# Nanobody edits against a phosphopantetheine attachment site

The target was the phosphopantetheine attachment site from Clostridium saccharoperbutylacetonicum.

Target sequence: MKKILNEIIDYLSKVLTAEKIQEDTQLIEENMLDSLGIVSLLTFIETTFGIDLADDDFDINNFSSPLKIAELIHEHSVEMEK

Starting nanobody (VHH), numbered sequentially along the chain: QVKLEESGGGSVQAGGSLRLSCAASGHTIRTNPAGWFRQVPGKEREGVARIRDIFEDTWYADSVRDRFTISQDNAKNTVYLQMNSLKLEDTAIYYCTLEIVSGRRGSVTPVVWGQGTQVTVSS

Here is the predicted structure of the unmutated complex.
């Protein structure tokens, strides 16, 4: 989990250079990600972690903070071993 | 270009230990699965151990469980296989692998192989 979280924070820090990104940063409530930013984030997740995101993963609450994103990725990592 | 360079093979008496190293260049091991396979001449390659450090996930073949430990050093971009309590049947050519995760749906995940390093266990 912590290693996943650090990767997400690193990515967001690079693309959101004017913002300080922490695990609880409210990405959606603070309007830090627009629709293009979300698409770019999804692409990053899929390419970096090798995850296929399904329709039920697109709940906006899954992307509310770096911690929530890391939890989503971790959930998928448990299922990849099946 | 991705390259894997194995080292640490050699000859050892049964009950002994060896540590294999696999230095990767051209691509990171931090987020990509790495592993070890082995092959006895005339037989099929078999998986020995696999690690995906970003998910804190490891796998071992039953034949090596509790004797072998896979690990990695992300700063050195290097994967290790610590082999303890070696048996005659562990004699093989050991190959390092790196799975290049692309994330594209429907894509085949390419696997890069090292050149192999000989491990010989004698009585």

All structures and effects on binding reported here came from computation, not experiment.

## CDR3 and the other binding loops

Round 1 introduced V101D, which was predicted to make the binder less potent than the parent, the best design up to that point. The edit replaced a small hydrophobic side chain in CDR3 with a carboxylate, which is costly to bury without a partner. Neither the starting design nor the variant could be placed reliably on the target, however, so no specific contact explained the decline.

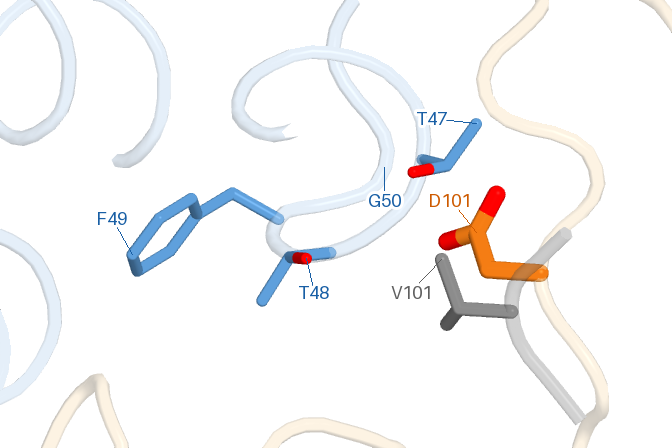
V101D near target Thr47, Thr48, Phe49 and Gly50, with the old side chain in gray, the new one in orange and target residues in blue. Throughout, dashed lines are the polar contacts of just the one model drawn; some don't hold up in repeat predictions, and the text doesn't count them.

In round 2, with G103Y in place, the binder plausibly bound the target worse than the parent, according to the prediction. Tyrosine added a large aromatic ring to CDR3 and reduced the backbone freedom that glycine allows. The binding geometry remained uncertain, leaving it open whether either property mattered.

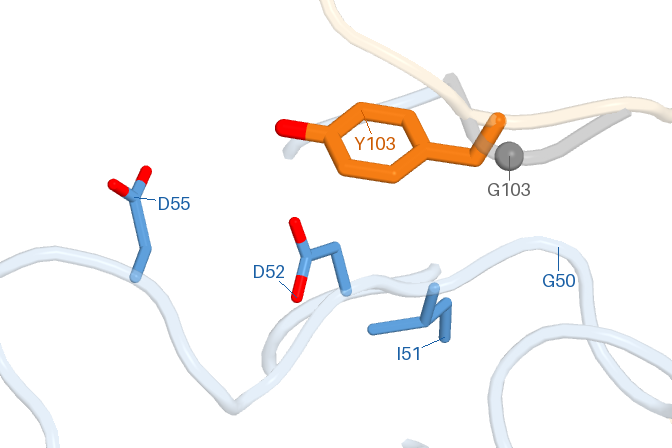
G103Y near target Gly50, Ile51, Asp52 and Asp55, with the old binder laid onto the new pose.

Round 3 combined D53E/D57M/S102A, and the target was predicted to be engaged less well than by the parent. In CDR2, one acidic side chain was lengthened and another became hydrophobic, while CDR3 lost a hydroxyl group. No dependable arrangement of the complex emerged, and the effects of the three edits could not be separated.

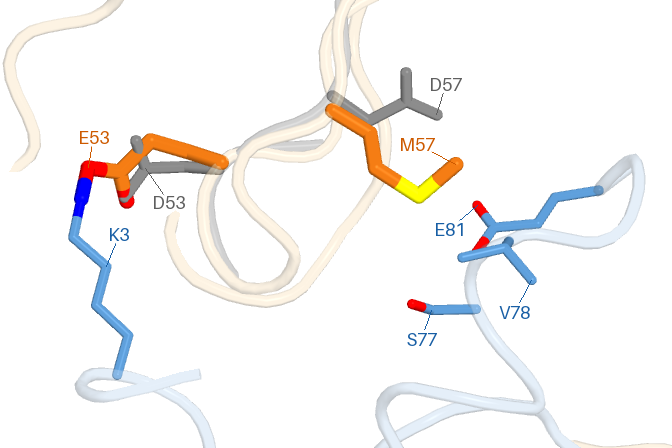
D57M and D53E, shown with target Lys3, Ser77, Val78 and Glu81.

After T31N/D57S/R105G in round 4, computed affinity stood below that of the parent. These edits placed an amide in CDR1, removed a negative charge from CDR2 and removed a positive charge from CDR3. The variant again lacked a well-defined position on the target, so contacts offered no explanation.

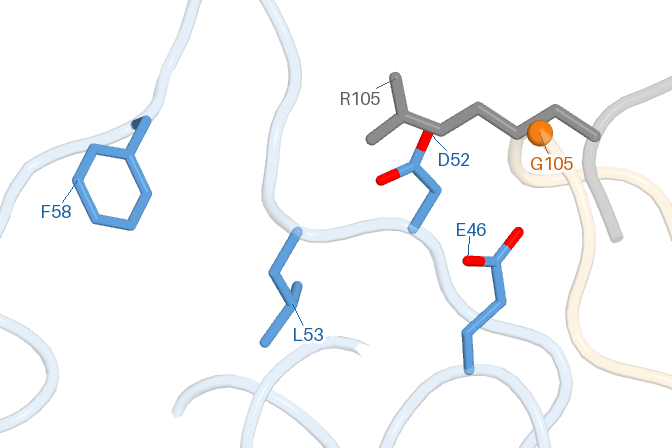
R105G, shown with target Glu46, Asp52, Leu53 and Phe58.

Round 5 tested V108T, which left predicted potency about equal to that of the parent. Threonine has nearly the shape of valine, with a hydroxyl in place of one methyl group. This conservative CDR3 edit did not resolve how the binder sat on the target, and the starting design remained the parent.

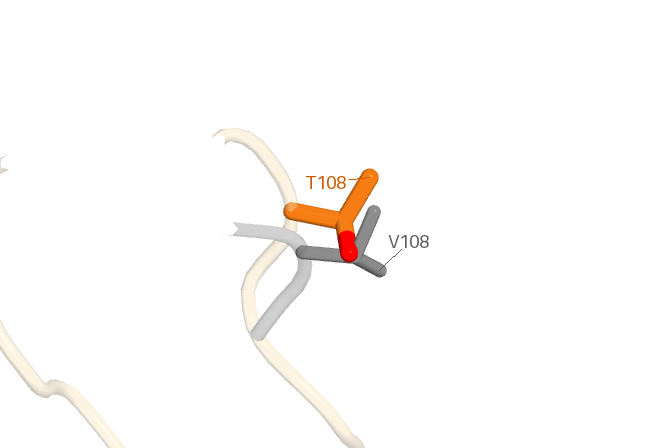
V108T, with no target residue close enough to be drawn.

With S102G in round 6, the binder was expected to bind the target better than the parent, and the edit was carried forward. Where the parent had no trustworthy placement, the variant formed a hydrogen bond between the backbone of its CDR3 Gly102 and the backbone of target Thr47, a helical residue. Added flexibility may have helped the loop settle in this sequence context, although such a bond does not in itself require glycine.

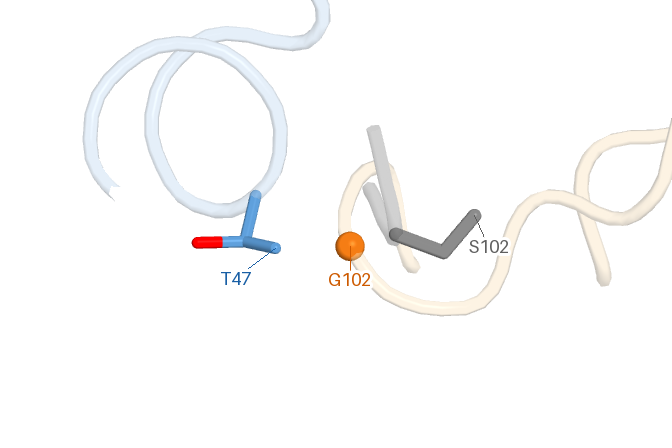
S102G beside target Thr47.

## CDR2 and target Glu81

In round 7, with D57A in place, the modelled binder engaged the target better than the parent did. Binder Asp57, in CDR2, had made no consistent contact, whereas Ala57 rested against target Glu81. Nearby, binder Phe55 gained a contact with target Met80. Removing a carboxylate from the vicinity of a glutamate probably relieved charge repulsion and let the loop lie closer to this helix. The variant, carrying S102G/D57A, became the parent.

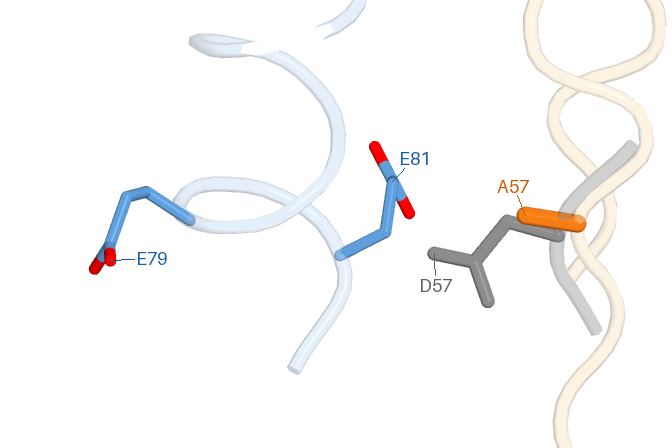
D57A, shown with target Glu79 and Glu81.

Predicted affinity after A57S in round 8 stood roughly level with that of the parent. Ser57 preserved the close contact that alanine had made with target Glu81 and added a hydrogen bond to it. An exposed hydrogen bond often yields little because both partners give up bonds to water, which could account for the neutral result. Ala57 was retained.

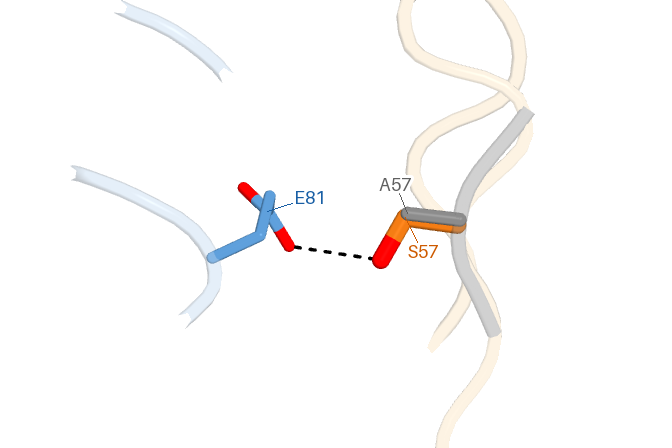
A57S beside target Glu81.

Round 9 introduced A57G, which was predicted to render the binder far less potent than the parent. Without the methyl group, the position no longer held its contact with target Glu81, and glycine may also have loosened CDR2. Taken together, rounds 7 to 9 suggested that removing the negative charge was not enough: a small, neutral side chain also had to be present. Ala57 again stayed.

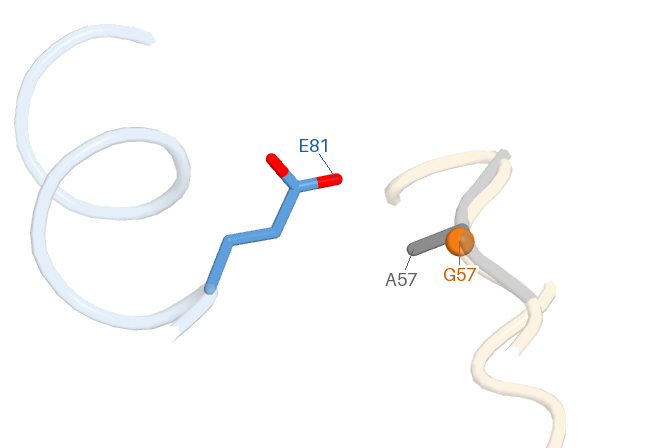
A57G beside target Glu81.

## The target surface around Lys3, Glu7 and Phe49

With I54V/G102S/G103E in round 10, the prediction was that the binder bound the target better than the parent. In CDR2, Val54 lay against target Lys3, Ile4 and Phe49, as isoleucine had. In CDR3, the restored Ser102 kept the backbone hydrogen bond to target Thr47 and also nestled against that residue, showing that glycine was dispensable in this context. Glu103, like the glycine before it, had no lasting partner on the target.

Elsewhere, binder Arg30 in CDR1 gained close contact with target Glu7. The added contacts may have contributed to the improvement, but no single edit could be credited. All three were carried forward, so the parent now differed from the starting design by I54V/D57A/G103E.

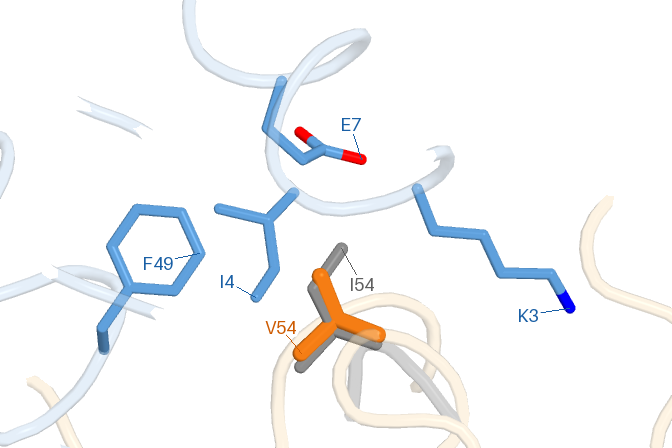
I54V, shown with target Lys3, Ile4, Glu7 and Phe49.

Round 11 combined D53E/V54I/R104L, and the target was predicted to be engaged far less well than by the parent. The CDR2 edits preserved their contacts: Glu53 still lay against target Lys3 and formed a salt bridge with it, and Ile54 met the same residues as valine.

The visible loss was in CDR3. Binder Arg104 had rested on target Gly50, hydrogen-bonded to the backbone of Gly50 and Ile51, and formed a salt bridge with Asp52. Leucine, which has neither a charge nor side-chain hydrogen-bond donors, kept none of these interactions with the target loop. R104L was therefore the likeliest cause, although it was not tested alone. The parent was unchanged.

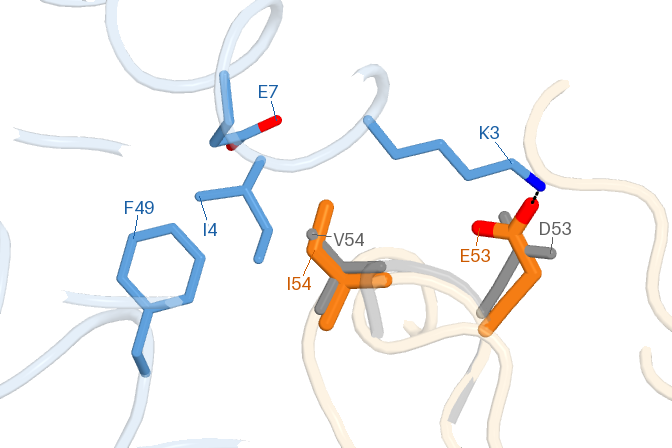
V54I and D53E, shown with target Lys3, Ile4, Glu7 and Phe49.

After T31D/F55L/S102T in round 12, computed affinity fell far below that of the parent. In the parent, binder Thr31 had touched target Glu7 and Thr48, and Ser102 had sat against Thr47. Binder Phe55 had spanned target Ile4, Phe49, Ser77, Met80 and Glu81, a patch with substantial hydrophobic character.

The variant could no longer be positioned reliably. Aspartate may have been repelled by Glu7, leucine may have filled the patch less well than an aromatic ring, and branched threonine may have crowded Thr47. These possibilities could not be distinguished, and none of the edits was kept.

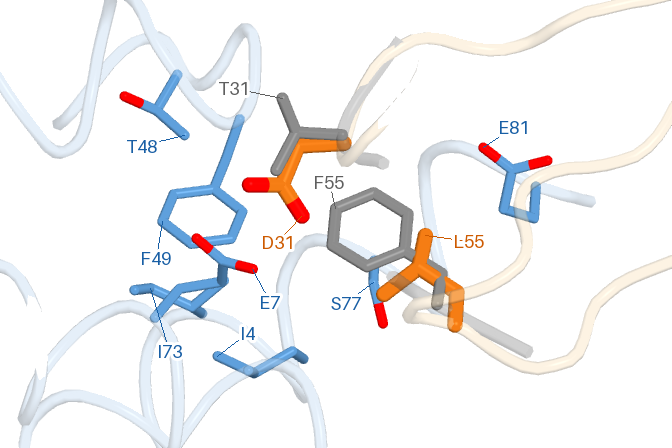
F55L and T31D, with the variant laid onto the earlier design's pose, shown with target Ile4, Glu7, Thr48, Phe49, Ile73, Ser77 and Glu81.

Round 13 tested D53W alone, which was predicted to make the binder much less potent than the parent. Binder Asp53 had lain against target Lys3 and paired with its positive charge. With tryptophan, the complex had no dependable geometry. Loss of the salt bridge, the bulk of the indole ring within CDR2, or both could have been responsible. Asp53 was retained.

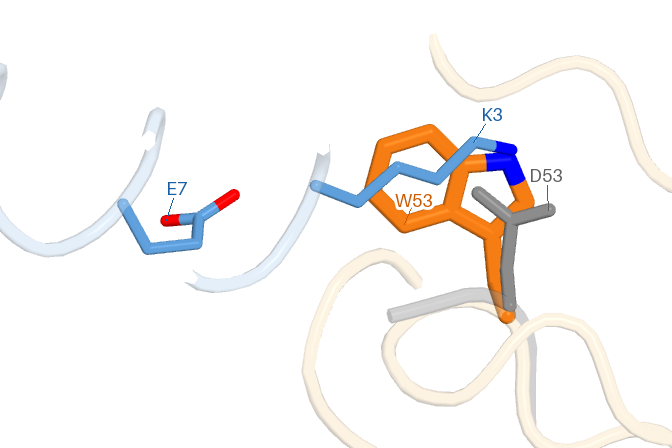
D53W near target Lys3 and Glu7, with the variant laid onto the earlier design's pose.

## The three loops along the target helices

With S102L in round 14, the binder was expected to bind the target far worse than the parent. Serine had provided both a backbone hydrogen bond and a snug fit with target Thr47, whereas leucine only grazed that residue. Binder Arg104 also lost its contact with target Gly50, including the hydrogen bond to its backbone. The larger side chain probably displaced this stretch of CDR3, consistent with glycine and serine both having been accommodated. The edit was not kept.

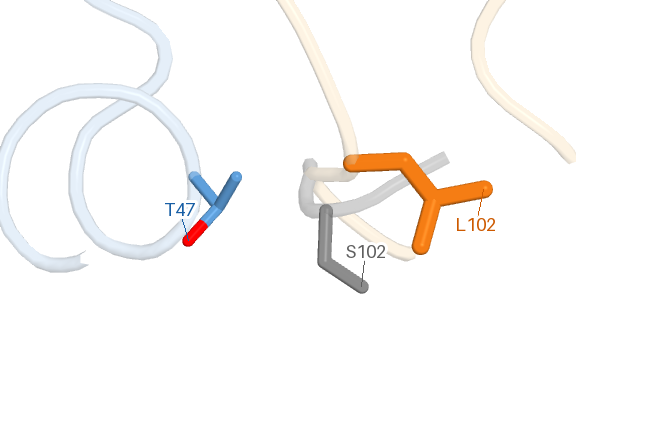
S102L beside target Thr47.

In round 15, with R30V in place, the modelled binder engaged the target much less well than the parent did. Binder Arg30 had extended from CDR1 to lie against target Glu7 and form a salt bridge. Short, uncharged valine made only marginal contact with that glutamate. Because the edit was made alone, it supported the inference that reach, positive charge or both mattered here. Arg30 was retained.

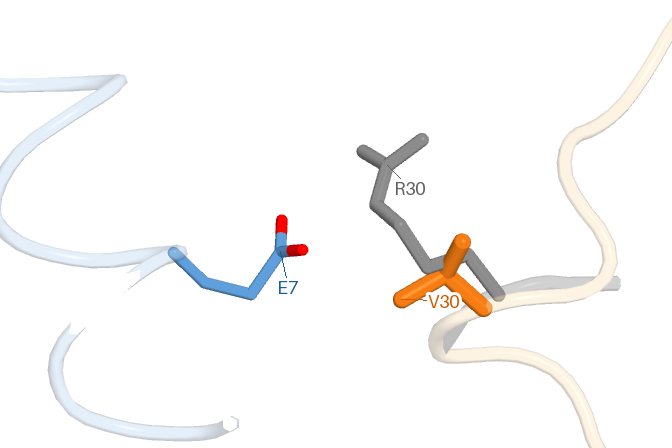
R30V beside target Glu7.

Predicted affinity after R52I/F55H/E56I in round 16 stood far below that of the parent. All three edits lay in CDR2. Binder Arg52 had rested against target Phe49 and hydrogen-bonded to its backbone, Phe55 had covered the patch around Ile4, Phe49 and Met80, and Glu56 had contacted Lys3.

The variant had no reliable binding arrangement. Isoleucine could not supply the side-chain hydrogen bond of arginine, histidine was smaller and more polar than phenylalanine, and E56I removed a negative charge near a lysine. Any of these might have contributed, and the parent was kept.

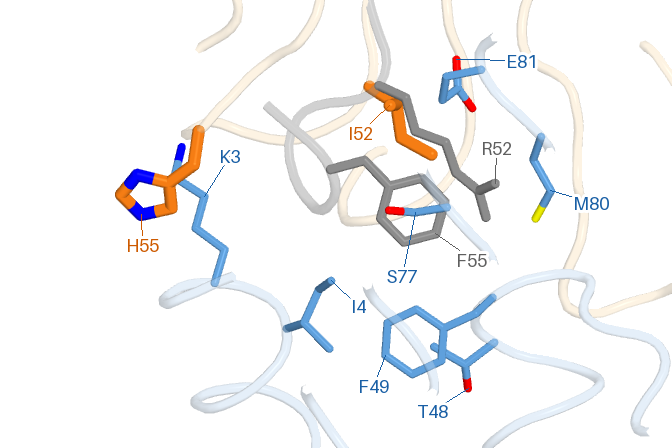
F55H and R52I, with the variant laid onto the earlier design's pose, shown with target Lys3, Ile4, Thr48, Phe49, Ser77, Met80 and Glu81.

## The complete interface

The best design overall came from round 10 and carried I54V/D57A/G103E, with position 102 back at its original serine. It was predicted to bind far better than the starting design, and its interface was modelled with confidence.

Final sequence: QVKLEESGGGSVQAGGSLRLSCAASGHTIRTNPAGWFRQVPGKEREGVARIRDVFEATWYADSVRDRFTISQDNAKNTVYLQMNSLKLEDTAIYYCTLEIVSERRGSVTPVVWGQGTQVTVSS

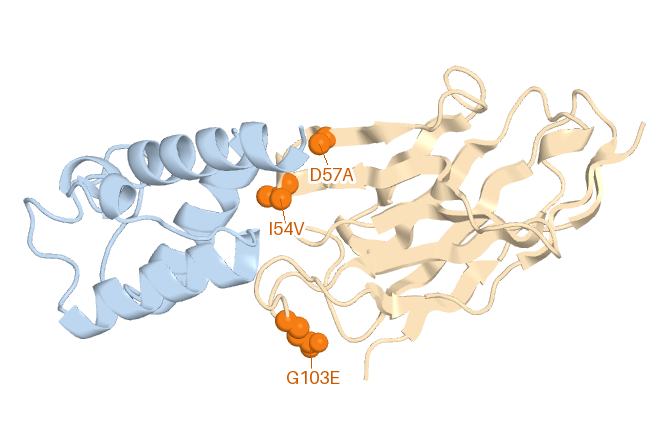
The whole final complex, with the target in pale blue, the binder in pale orange and side chains that differ from the start as orange spheres.

The predictions favored a hydrophobic center built around target Phe49, met by binder Val54, Phe55 and Val101, with Arg52 bonding to the Phe49 backbone. Complementary charges surrounded it: binder Arg30 paired with target Glu7, Asp53 with Lys3, Arg50 with Glu81, and Arg104 with Asp52. Single edits supported keeping a long, basic side chain at binder position 30 and a compact, acidic one at 53. Support for Thr31, Arg52, Phe55, Glu56 and Arg104 rested on their contacts and on combined edits, while Arg50 was never varied.

At two other binder positions, the predictions favored small side chains: alanine or serine at 57, facing target Glu81, and serine or glycine at 102, where the backbone met target Thr47. They disfavored aspartate or glycine at 57, bulk at 102, and hydrophobic replacements for the residues that formed salt bridges.